The target is a phosphoribosyltransferase domain-containing protein from the Parcubacteria group, and the sequence used here may be just one domain of it. The site combines a helical stretch with several neighboring loops.

Target sequence: MKPPCSCCRYYRGHEFEKDVDRLWQMLLDINFDGVYGPPRGGLTLATALSHRLDIPQFLDGPKSRQTLVVDDIADKGTTLRPFADKGNLIITLFYHKQSITIPNIWLHEKKNKFIIYFWEKQECVNKNKSRS

The binder is an antibody Fv, with a heavy chain (HC) and a light chain (LC). Numbering runs sequentially along each chain rather than following an antibody scheme.

Starting design: VH: QVQLKESGPGLVAPSQSLSITCTVSGFSMTNFAVNWVRQPPGKGLEWLGMITSSGNPAYNSALKSRLSISKDNSKSQVFLKMNSLHTDDTARYYCARSIGGIMQYWGQGTTLTVSS VL: DIQMTQSPASLSASVGETVTITCRASGNIDDRLAWYQQKQGKSPQLLVYYADLLADGVPSRFSGSGSGTQYSLKINSLQPEDFGSYYCQHSYSKPYTFGGGTKLEIK

Predicted starting complex, target first:
């Protein structure tokens, strides 16, 4: 059996549960009016934190500067830029150093690997490593 | 760019009161807590207290009767007041931005000397 | 209140060695532990938070570990820039408290 391709980083459900618990504890002292996660990537974390913090999840964007904004990754950062500019607190699971938007908290650095989340039905295929 | 800068009187007589200001930039204090930490010469770090993003202070238990922390979001300033100064209060005083008690950004600190 | 007992208070080691600094909390702090480095004359800098997460820009030769009441900071392959003082700090409950510090001197 071949080992998995080293070009991917699998993000597993047990990591997510641990990461959500850590984020929840970091955020207890902040009064948010709700949480928004840009779809689709932000929805899973937003739902988890909505439950843990007992705050509404907004589906149409933040309602104020007190809305927590979350995403799976700040990769290019273009999706998150408007919220950062408005002063929303921004949290991601992953951060790519080349992102134009720096989250206030990120838990893992994306390096030279493609992230495969446990909620996605994807396998690691060498998307950019064809053996032409 | 996140910055914090402390300013204070430098030298104060015993029994007087201290007021130190932390001026912040590059972030909103409505999303972050600010902590006060001091370090006597040649000694370790001592947490003095903090003020949450929503404006709720918390204090070091041993110093609580002498401390007051407040902030003015519109001026981007956090204030530390300490009454009834002793020579043992001589230290470098830092402010630090935190989330969940994790102090990622620190000011350069300001030295307070309590001497007659 | 939770007290942090840090050891050793001082430590000498050579470049290239591996060192370990420990912190014991007087009660369970549920991984709410940070490590800071302070170089002479400078402000503290965050190294590790939540017991084992490296702060941005921290070299991978640093690692945190532990749970409950027992925590460690490990520095592999010491470099000349690693000398200074190290502090642990819990954020489990207010008041927060720091350990007494460890002064690391490079031989």
């Amino acid at each position: 059996m071949k080992p998995p391709c080293s070009c991917c980083r699998y993000y597993r459900g047990h990591e997510f549960e641990k990461d959500v618990d850590r984020l929840w504890q970091m955020l207890l002292d902040i009064n948010f009016d709700g949480v928004y996660g840009p779809p689709r990537g932000g929805l899973t974390l937003a739902t988890a934190l909505s439950h843990r913090l007992d705050i509404p999840q907004f589906l149409d964007g933040p309602k104020s500067r007190q809305t927590l904004v979350v995403d799976d990754i700040a990769d290019k950062g273009t999706t998150l830029r408007p919220f950062a500019d408005k002063g929303n607190l921004i949290i991601t699971l992953f951060y790519h150093k080349q992102s134009i938007t720096i989250p206030n908290i990120w838990l893992h650095e994306k390096k030279n690997k493609f992230i495969i989340y446990f909620w996605e039905k994807q396998e690691c295929v060498n998307k950019n490593k064809s053996r032409s | 760019q996140v910055q914090l800068k402390e300013s204070g009187p430098g030298l104060v007589a015993p029994s007087q009161s201290l007021s130190i200001t932390c001026t912040v930039s590059g972030f909103s204090m409505t999303n972050f807590a600010v902590n006060w930490v001091r370090q006597p010469p040649g000694k370790g770090l001592e947490w003095l207290g903090m003020i949450t993003s929503s404006g709720n202070p918390a204090y070091n238990s041993a110093l609580k009767s002498r401390l007051s922390i407040s902030k003015d979001n519109s001026k981007s300033q956090v204030f530390l007041k300490m009454n009834s100064l002793h020579t043992d209060d001589t230290a470098r005083y830092y402010c630090a931005r935190s989330i969940g008690g994790i102090m990622q950004y620190w000011g350069q600190g300001t030295t307070l000397t309590v001497s007659s | 209140d939770i007290q942090m007992t840090q050891s050793p208070a001082s430590l000498s080691a050579s470049v290239g060695e591996t060192v370990t600094i420990t912190c014991r909390a007087s009660g369970n702090i549920d991984d709410r532990l940070a490590w800071y480095q302070q170089k002479q004359g400078k402000s503290p800098q965050l190294l590790v938070y939540y017991a084992d997460l490296l702060a941005d820009g921290v070299p991978s030769r640093f690692s945190g570990s532990g749970s409950g009441t027992q925590y460690s900071l490990k520095i592999n392959s010491l470099q000349p820039e690693d000398f200074g003082s190290y502090y642990c700090q819990h954020s489990y409950s207010k008041p927060y408290t720091f350990g007494g510090g460890t002064k690391l001197e490079i031989k």

The target's helical stretch presents Lys18, Arg22, Gln25 and Met26, while its loops supply Asp29, Ile30, Phe32, Arg65, Gln66, Leu89, Lys97, Ile105 and Trp106, among others. Each variant is made from the working design, the best so far, and compared with it. All structures and outcomes here are model predictions, and none is an experimental measurement.

## Variant 1: HC Ile99→Gly

HC Ile99, in CDR-H3, rests against target Met26 and Ile105. I'd call Ile99→Gly a heavy loser for predicted binding. The model cannot place this variant on the target with confidence, so there are no new contacts to read. Removing the side chain probably uncovers a hydrophobic patch and loosens the loop.

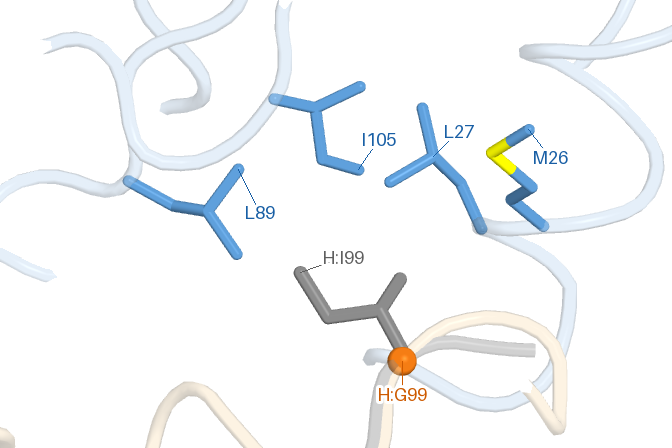
HC Ile99→Gly, laid onto the earlier design's pose near target Met26, Leu89 and Ile105, with the old side chain in gray, the new residue in orange and target residues in blue. Only one of the repeated predictions is pictured each time, with dashes for its possible hydrogen bonds; the text follows the consensus of the predictions, so the two can differ.

## Variant 2: HC Asn31→Ser

HC Asn31, in CDR-H1, hydrogen-bonds to the backbone of target Gly87 and lies against Leu89. Computationally, the binder carrying Asn31→Ser binds less well than the working design. Serine only grazes target Ile30, Arg65, Gln66 and Leu89, and is probably too short to fill the space. A salt bridge appears between LC Asp31 and target Arg22, but evidently does not compensate.

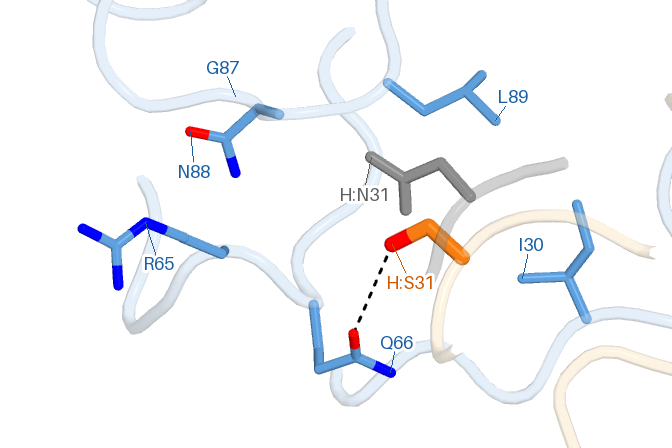
HC Asn31→Ser with target Ile30, Arg65, Gln66, Gly87 and Leu89.

## Variant 3: HC Ser53→Gly

HC Ser53, in CDR-H2, brushes target Asp29 and Ile30. Predicted affinity for the Ser53→Gly variant goes down. Glycine makes no lasting contact, and other HC residues lose theirs: Thr30 with target Gln66, Thr52 with Asp29, and Ile99 with Met26. Such scattered losses suggest that a more flexible backbone unsettles the way the HC sits.

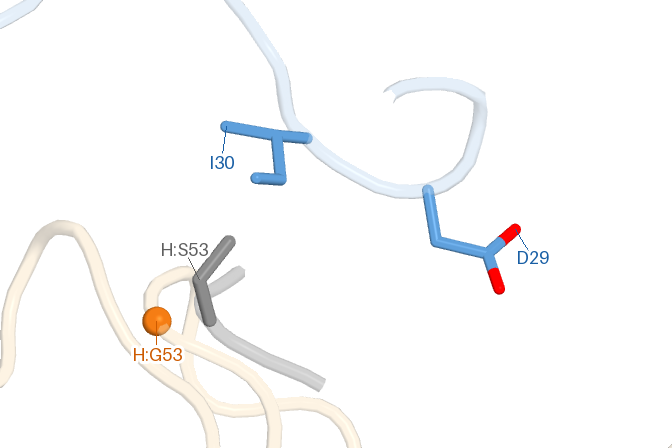
HC Ser53→Gly beside target Asp29 and Ile30.

## Variant 4: HC Gly100→Pro

HC Gly100, in CDR-H3, forms a backbone-to-backbone hydrogen bond with target Met26. I'd expect Gly100→Pro to be a major loser for binding. No reliable bound arrangement emerges. Proline adds bulk, restricts backbone angles and lacks an amide hydrogen, any of which could disrupt such a close approach.

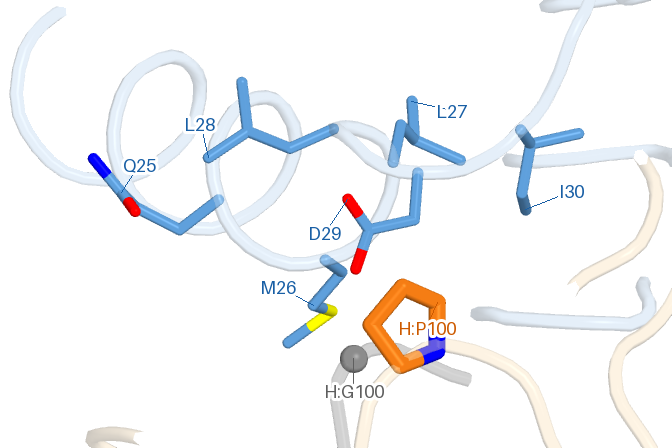
HC Gly100→Pro near target Gln25, Met26, Leu27 and Asp29.

## Variant 5: HC Gly100→Ile

The same glycine, with its backbone bond to target Met26, now becomes isoleucine. In the computation, Gly100→Ile compares very unfavorably with the working design. Again the pose is uncertain. Isoleucine keeps the amide hydrogen that proline lacks, so the likelier shared problem is a shortage of room, or a loop shape that needs glycine.

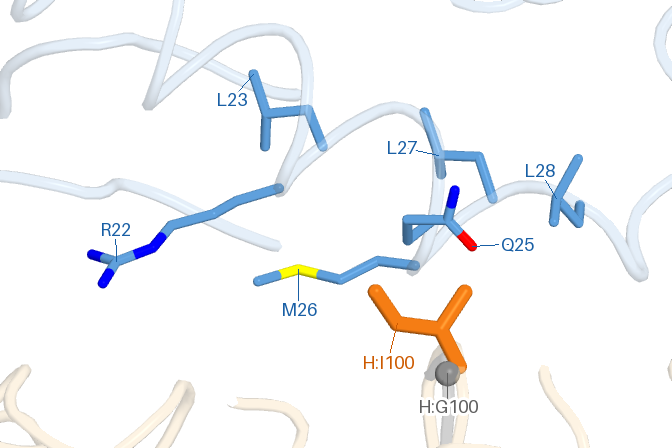
HC Gly100→Ile, laid onto the earlier design's pose near target Arg22, Gln25 and Met26.

## Variant 6: LC Arg32→Tyr

LC Arg32, in CDR-L1, lies along target Gln25 and hydrogen-bonds to it. Predicted affinity falls with Arg32→Tyr. Tyrosine still leans on Gln25 but makes no hydrogen bond. LC Tyr50 also loses its hydrogen bond to target Arg22, and LC Asp56 its contact with Trp106. A rigid ring seems less able than flexible arginine to reach the glutamine's amide.

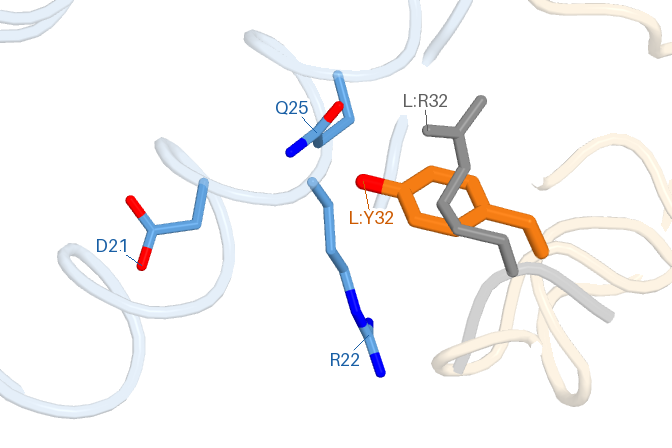
LC Arg32→Tyr with target Asp21, Arg22 and Gln25.

## Variant 7: LC Tyr96→Ser

LC Tyr96, in CDR-L3, has no consistent contact with the target. I'd call Tyr96→Ser neutral for predicted binding, and the working design stays. Serine makes no steady connection either, which probably explains the tolerance. The hydrogen bond between LC Tyr50 and target Arg22 disappears here too, so its loss alone is unlikely to explain the previous result.

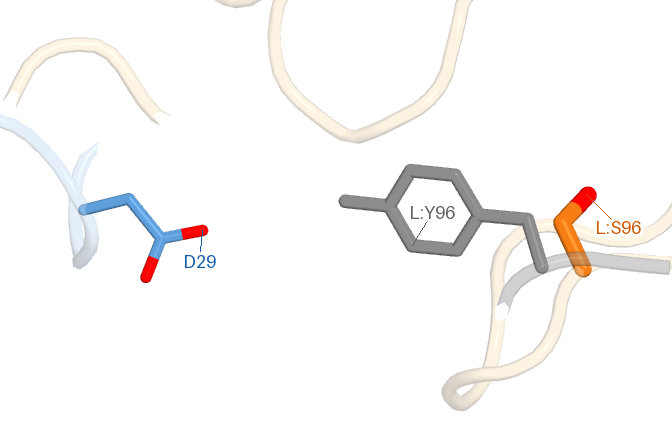
LC Tyr96→Ser, shown with target Asp29.

## Variant 8: HC Asn31→Arg + HC Thr52→Met

HC Asn31 contacts target Gly87 and Leu89, while HC Thr52, in CDR-H2, rests on target Asp29. Computationally, the binder carrying both substitutions binds far less well than the working design. Arginine hydrogen-bonds to the backbones of target Arg65 and Gly87 and lies against Gly87, but leaves Leu89. Methionine keeps the Asp29 contact. These contacts do not explain so large a drop, and neither substitution can be blamed individually.

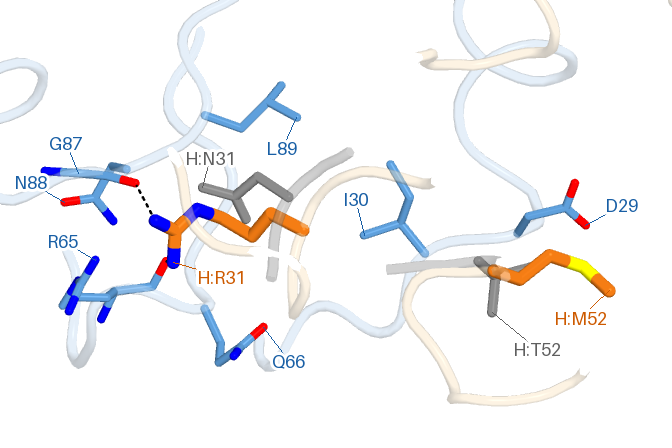
HC Asn31→Arg + HC Thr52→Met with target Asp29, Arg65, Gly87 and Leu89.

## Variant 9: LC Tyr50→Leu

LC Tyr50, in CDR-L2, sits against target Arg22 and Met26, with a backbone hydrogen bond to Arg22. Predicted affinity for the Tyr50→Leu variant stays about the same, and tyrosine is retained. Leucine preserves all these interactions, suggesting that this position needs nonpolar bulk more than an aromatic ring.

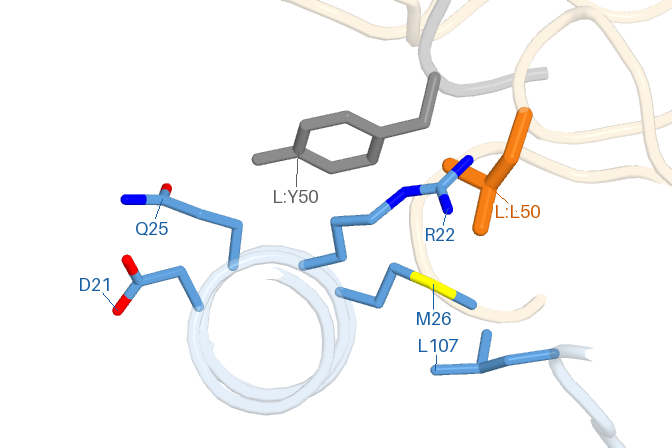
LC Tyr50→Leu with target Arg22, Gln25 and Met26.

## Variant 10: LC Asp31→Glu + LC Asp52→Glu

LC Asp31, in CDR-L1, has no stable partner on the target, while LC Asp52, in CDR-L2, forms a salt bridge with target Arg22. I'd call this pair a winner for predicted binding, and it becomes the working design.

LC Glu31 forms salt bridges with target Lys18 and Arg22, and LC Glu52 keeps the bridge to Arg22. Elsewhere, HC Ile99 gains contact with target Ile30, and LC Tyr50 hydrogen-bonds to Gln25. Glutamate carries the same charge as aspartate on a chain one methylene longer, which plausibly brings it within reach of the basic helix face. The credit belongs to the pair, since neither is tested alone.

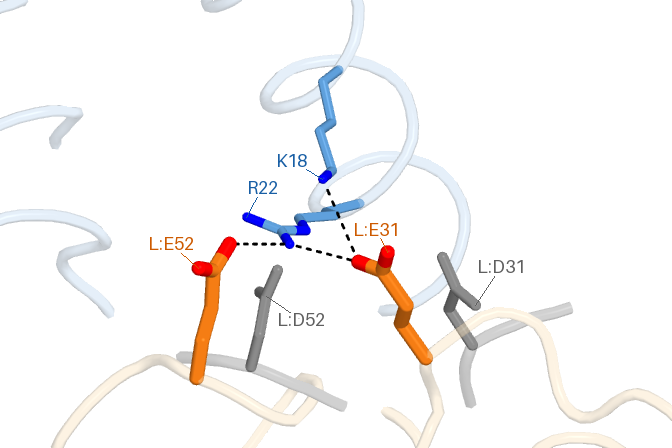
LC Asp31→Glu + LC Asp52→Glu with target Lys18 and Arg22.

## Variant 11: HC Asn31→Phe

In the updated working design, HC Asn31 touches target Leu89 but no longer bonds to Gly87. Computationally, the binder carrying Asn31→Phe compares favorably, so the substitution is carried forward alongside the glutamates.

The ring nestles against target Phe32, Gln66 and Leu89, although neighboring HC Phe32 loses contact with target Asn104. This partly hydrophobic recess appears to reward nonpolar bulk. That reading fits the poorer predictions for small serine and, less conclusively, for the arginine-containing pair.

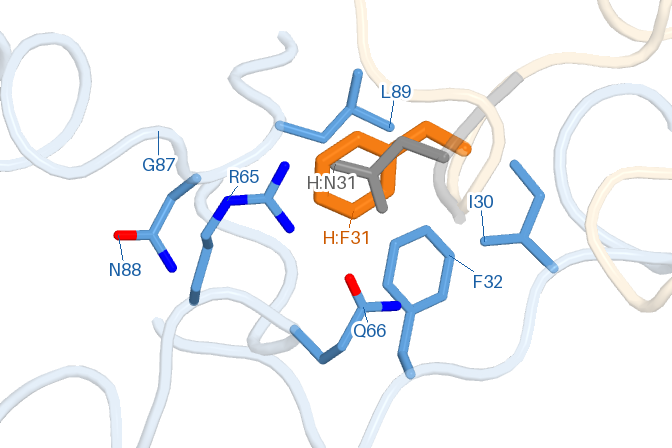
HC Asn31→Phe among target Ile30, Phe32, Gln66 and Leu89.

## Variant 12: HC Gly100→Met

HC Gly100 now only skims target Gln25 and Met26. Predicted affinity drops sharply with Gly100→Met. Methionine does lie against Met26, and LC Glu52 settles against target Arg22, but LC Lys94 loses its salt bridge to target Asp29. Even a flexible side chain seems to disturb the fit here. Together with proline and isoleucine, this suggests that glycine's value lies in its small size or backbone freedom.

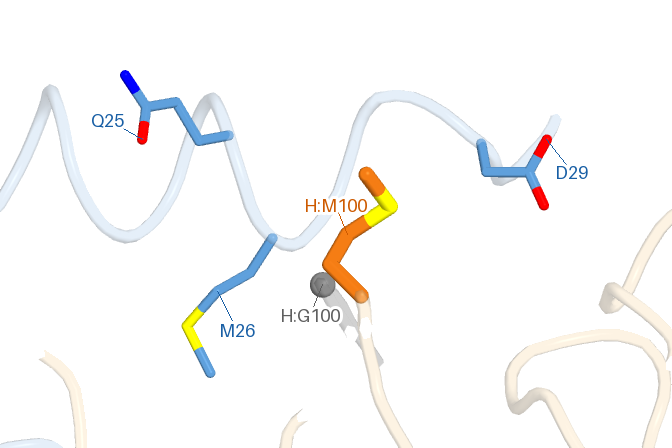
HC Gly100→Met with target Gln25, Met26 and Asp29.

## Variant 13: HC Thr52→Asn

HC Thr52 makes only glancing contact with target Asp29 in the working design. I'd expect Thr52→Asn to be neutral for binding, and it is not adopted. Asparagine touches Asp29 just as lightly, so exchanging these modest polar side chains probably changes little.

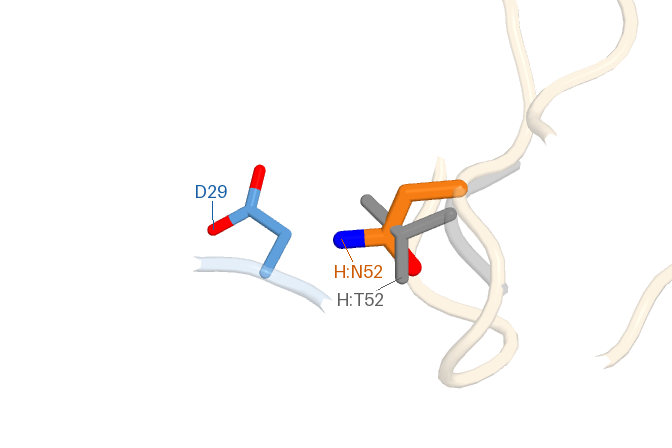
HC Thr52→Asn beside target Asp29.

## Variant 14: HC Ser54→Lys

HC Ser54, in CDR-H2, lightly touches target Asp29 and Asn31. Computationally, the binder carrying Ser54→Lys binds comparably to the working design, which keeps its serine. Lysine stretches across target Asp29, Ile30 and Asn31 without forming a salt bridge. The added contact may be offset by the cost of immobilizing a long, flexible chain.

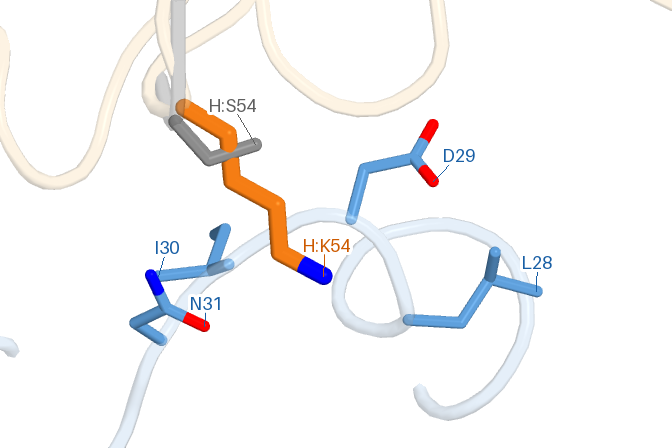
HC Ser54→Lys with target Asp29, Ile30 and Asn31.

## Variant 15: HC Ser28→His + LC Leu53→Arg

HC Ser28, in CDR-H1, hydrogen-bonds to target Arg65, and LC Leu53, in CDR-L2, rests against target Arg22. Predicted affinity for this variant goes down.

Histidine touches Arg65 without the hydrogen bond. The new arginine forms a salt bridge with target Asp19, lies against Leu107 and bonds to its backbone, but also brings positive charge close to Arg22. Meanwhile, LC Tyr49 loses its hydrogen bond to the backbone of target Trp106, and LC Glu52 loses a salt bridge it makes with Lys18 in the working design. Charge repulsion and the lost bonds may outweigh the gains, though the two substitutions cannot be separated.

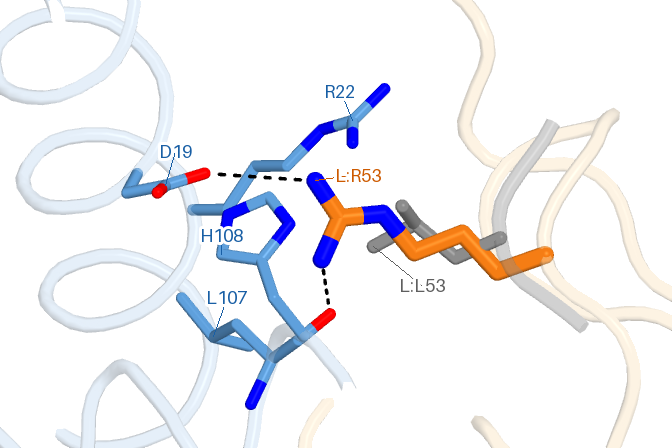
LC Leu53→Arg with target Asp19, Arg22, Leu107 and His108.

## Variant 16: HC Ser53→Ala + HC Ser54→Lys

HC Ser53 now hydrogen-bonds to the backbone of target Asp29, while HC Ser54 brushes target Asp29 and Asn31. I'd call the pair neutral for predicted binding, and both serines stay. Alanine trades the hydrogen bond for contact with target Ile30, and lysine lies as it does on its own. Since lysine alone is neutral, alanine appears tolerated. Glycine's earlier penalty therefore probably reflects added flexibility or the missing beta carbon more than the missing hydroxyl.

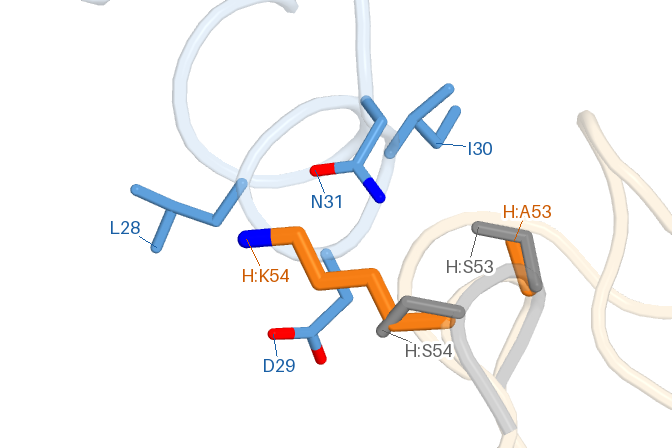
HC Ser53→Ala + HC Ser54→Lys with target Asp29, Ile30 and Asn31.

## Variant 17: HC Phe31→Glu + LC Arg32→Ala

HC Phe31 sits against target Phe32, Gln66 and Leu89, and LC Arg32 lies along target Gln25 and hydrogen-bonds to it. Computationally, this variant binds far less well than the working design.

Glutamate merely grazes target Ile30, Arg65 and Gly87, and alanine holds no contact. LC Tyr50 loses a hydrogen bond to the backbone of target Arg22, while HC Gly100 regains its backbone bond to Met26. Giving up both the ring and the Gln25 interaction probably explains the drop, though their shares are unknown.

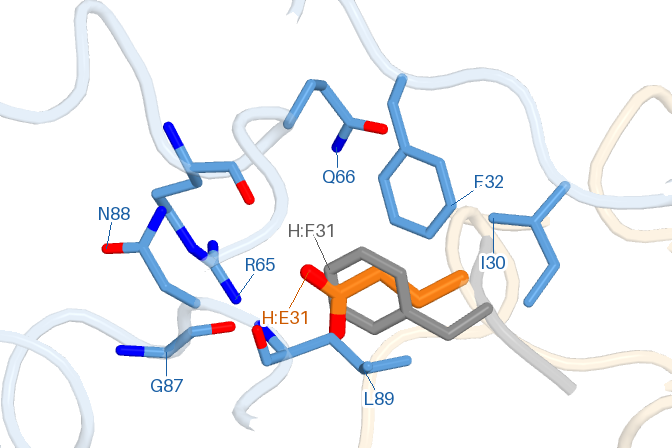
HC Phe31→Glu with target Ile30, Phe32, Arg65, Gly87 and Leu89.

## The resulting design

The best design overall is variant 11, which carries LC Asp31→Glu + LC Asp52→Glu + HC Asn31→Phe. It is predicted to bind far better than the starting design, with a confidently modelled interface.

Final sequence: VH: QVQLKESGPGLVAPSQSLSITCTVSGFSMTFFAVNWVRQPPGKGLEWLGMITSSGNPAYNSALKSRLSISKDNSKSQVFLKMNSLHTDDTARYYCARSIGGIMQYWGQGTTLTVSS VL: DIQMTQSPASLSASVGETVTITCRASGNIDERLAWYQQKQGKSPQLLVYYAELLADGVPSRFSGSGSGTQYSLKINSLQPEDFGSYYCQHSYSKPYTFGGGTKLEIK

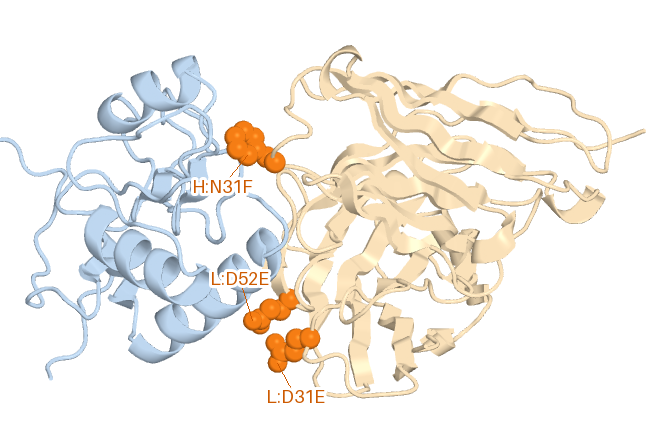
The whole final complex, with the target in pale blue, the binder in pale orange and the side chains that differ from the start as orange spheres.

## What this target wants

The predictions favor hydrophobic side chains at two HC positions: Ile99 against target Met26, Ile30 and Ile105, and Phe31 against target Phe32, Gln66 and Leu89. They also favor glycine at HC 100, where every replacement tried is heavily penalized.

Along the target's helix, they favor the glutamate pair at LC 31 and 52 facing Lys18 and Arg22, with LC Arg32 bonding to Gln25. LC 50 accepts tyrosine or leucine against target Arg22 and Met26. The final model also has salt bridges from LC Asp56 to target Lys97 and from LC Lys94 to target Asp29, though neither position is tested. HC 52, HC 54 and LC 96 tolerate the single substitutions tried, without predicted gain.

The predictions argue against glycine at HC 53 or 99, serine at HC 31, and tyrosine at LC 32. Evidence from paired substitutions also cautions, less firmly, against charge at HC 31 and positive charge at LC 53 beside target Arg22. Extra contacts alone are a poor guide: the favored changes match the local chemistry while leaving the surrounding fit largely intact.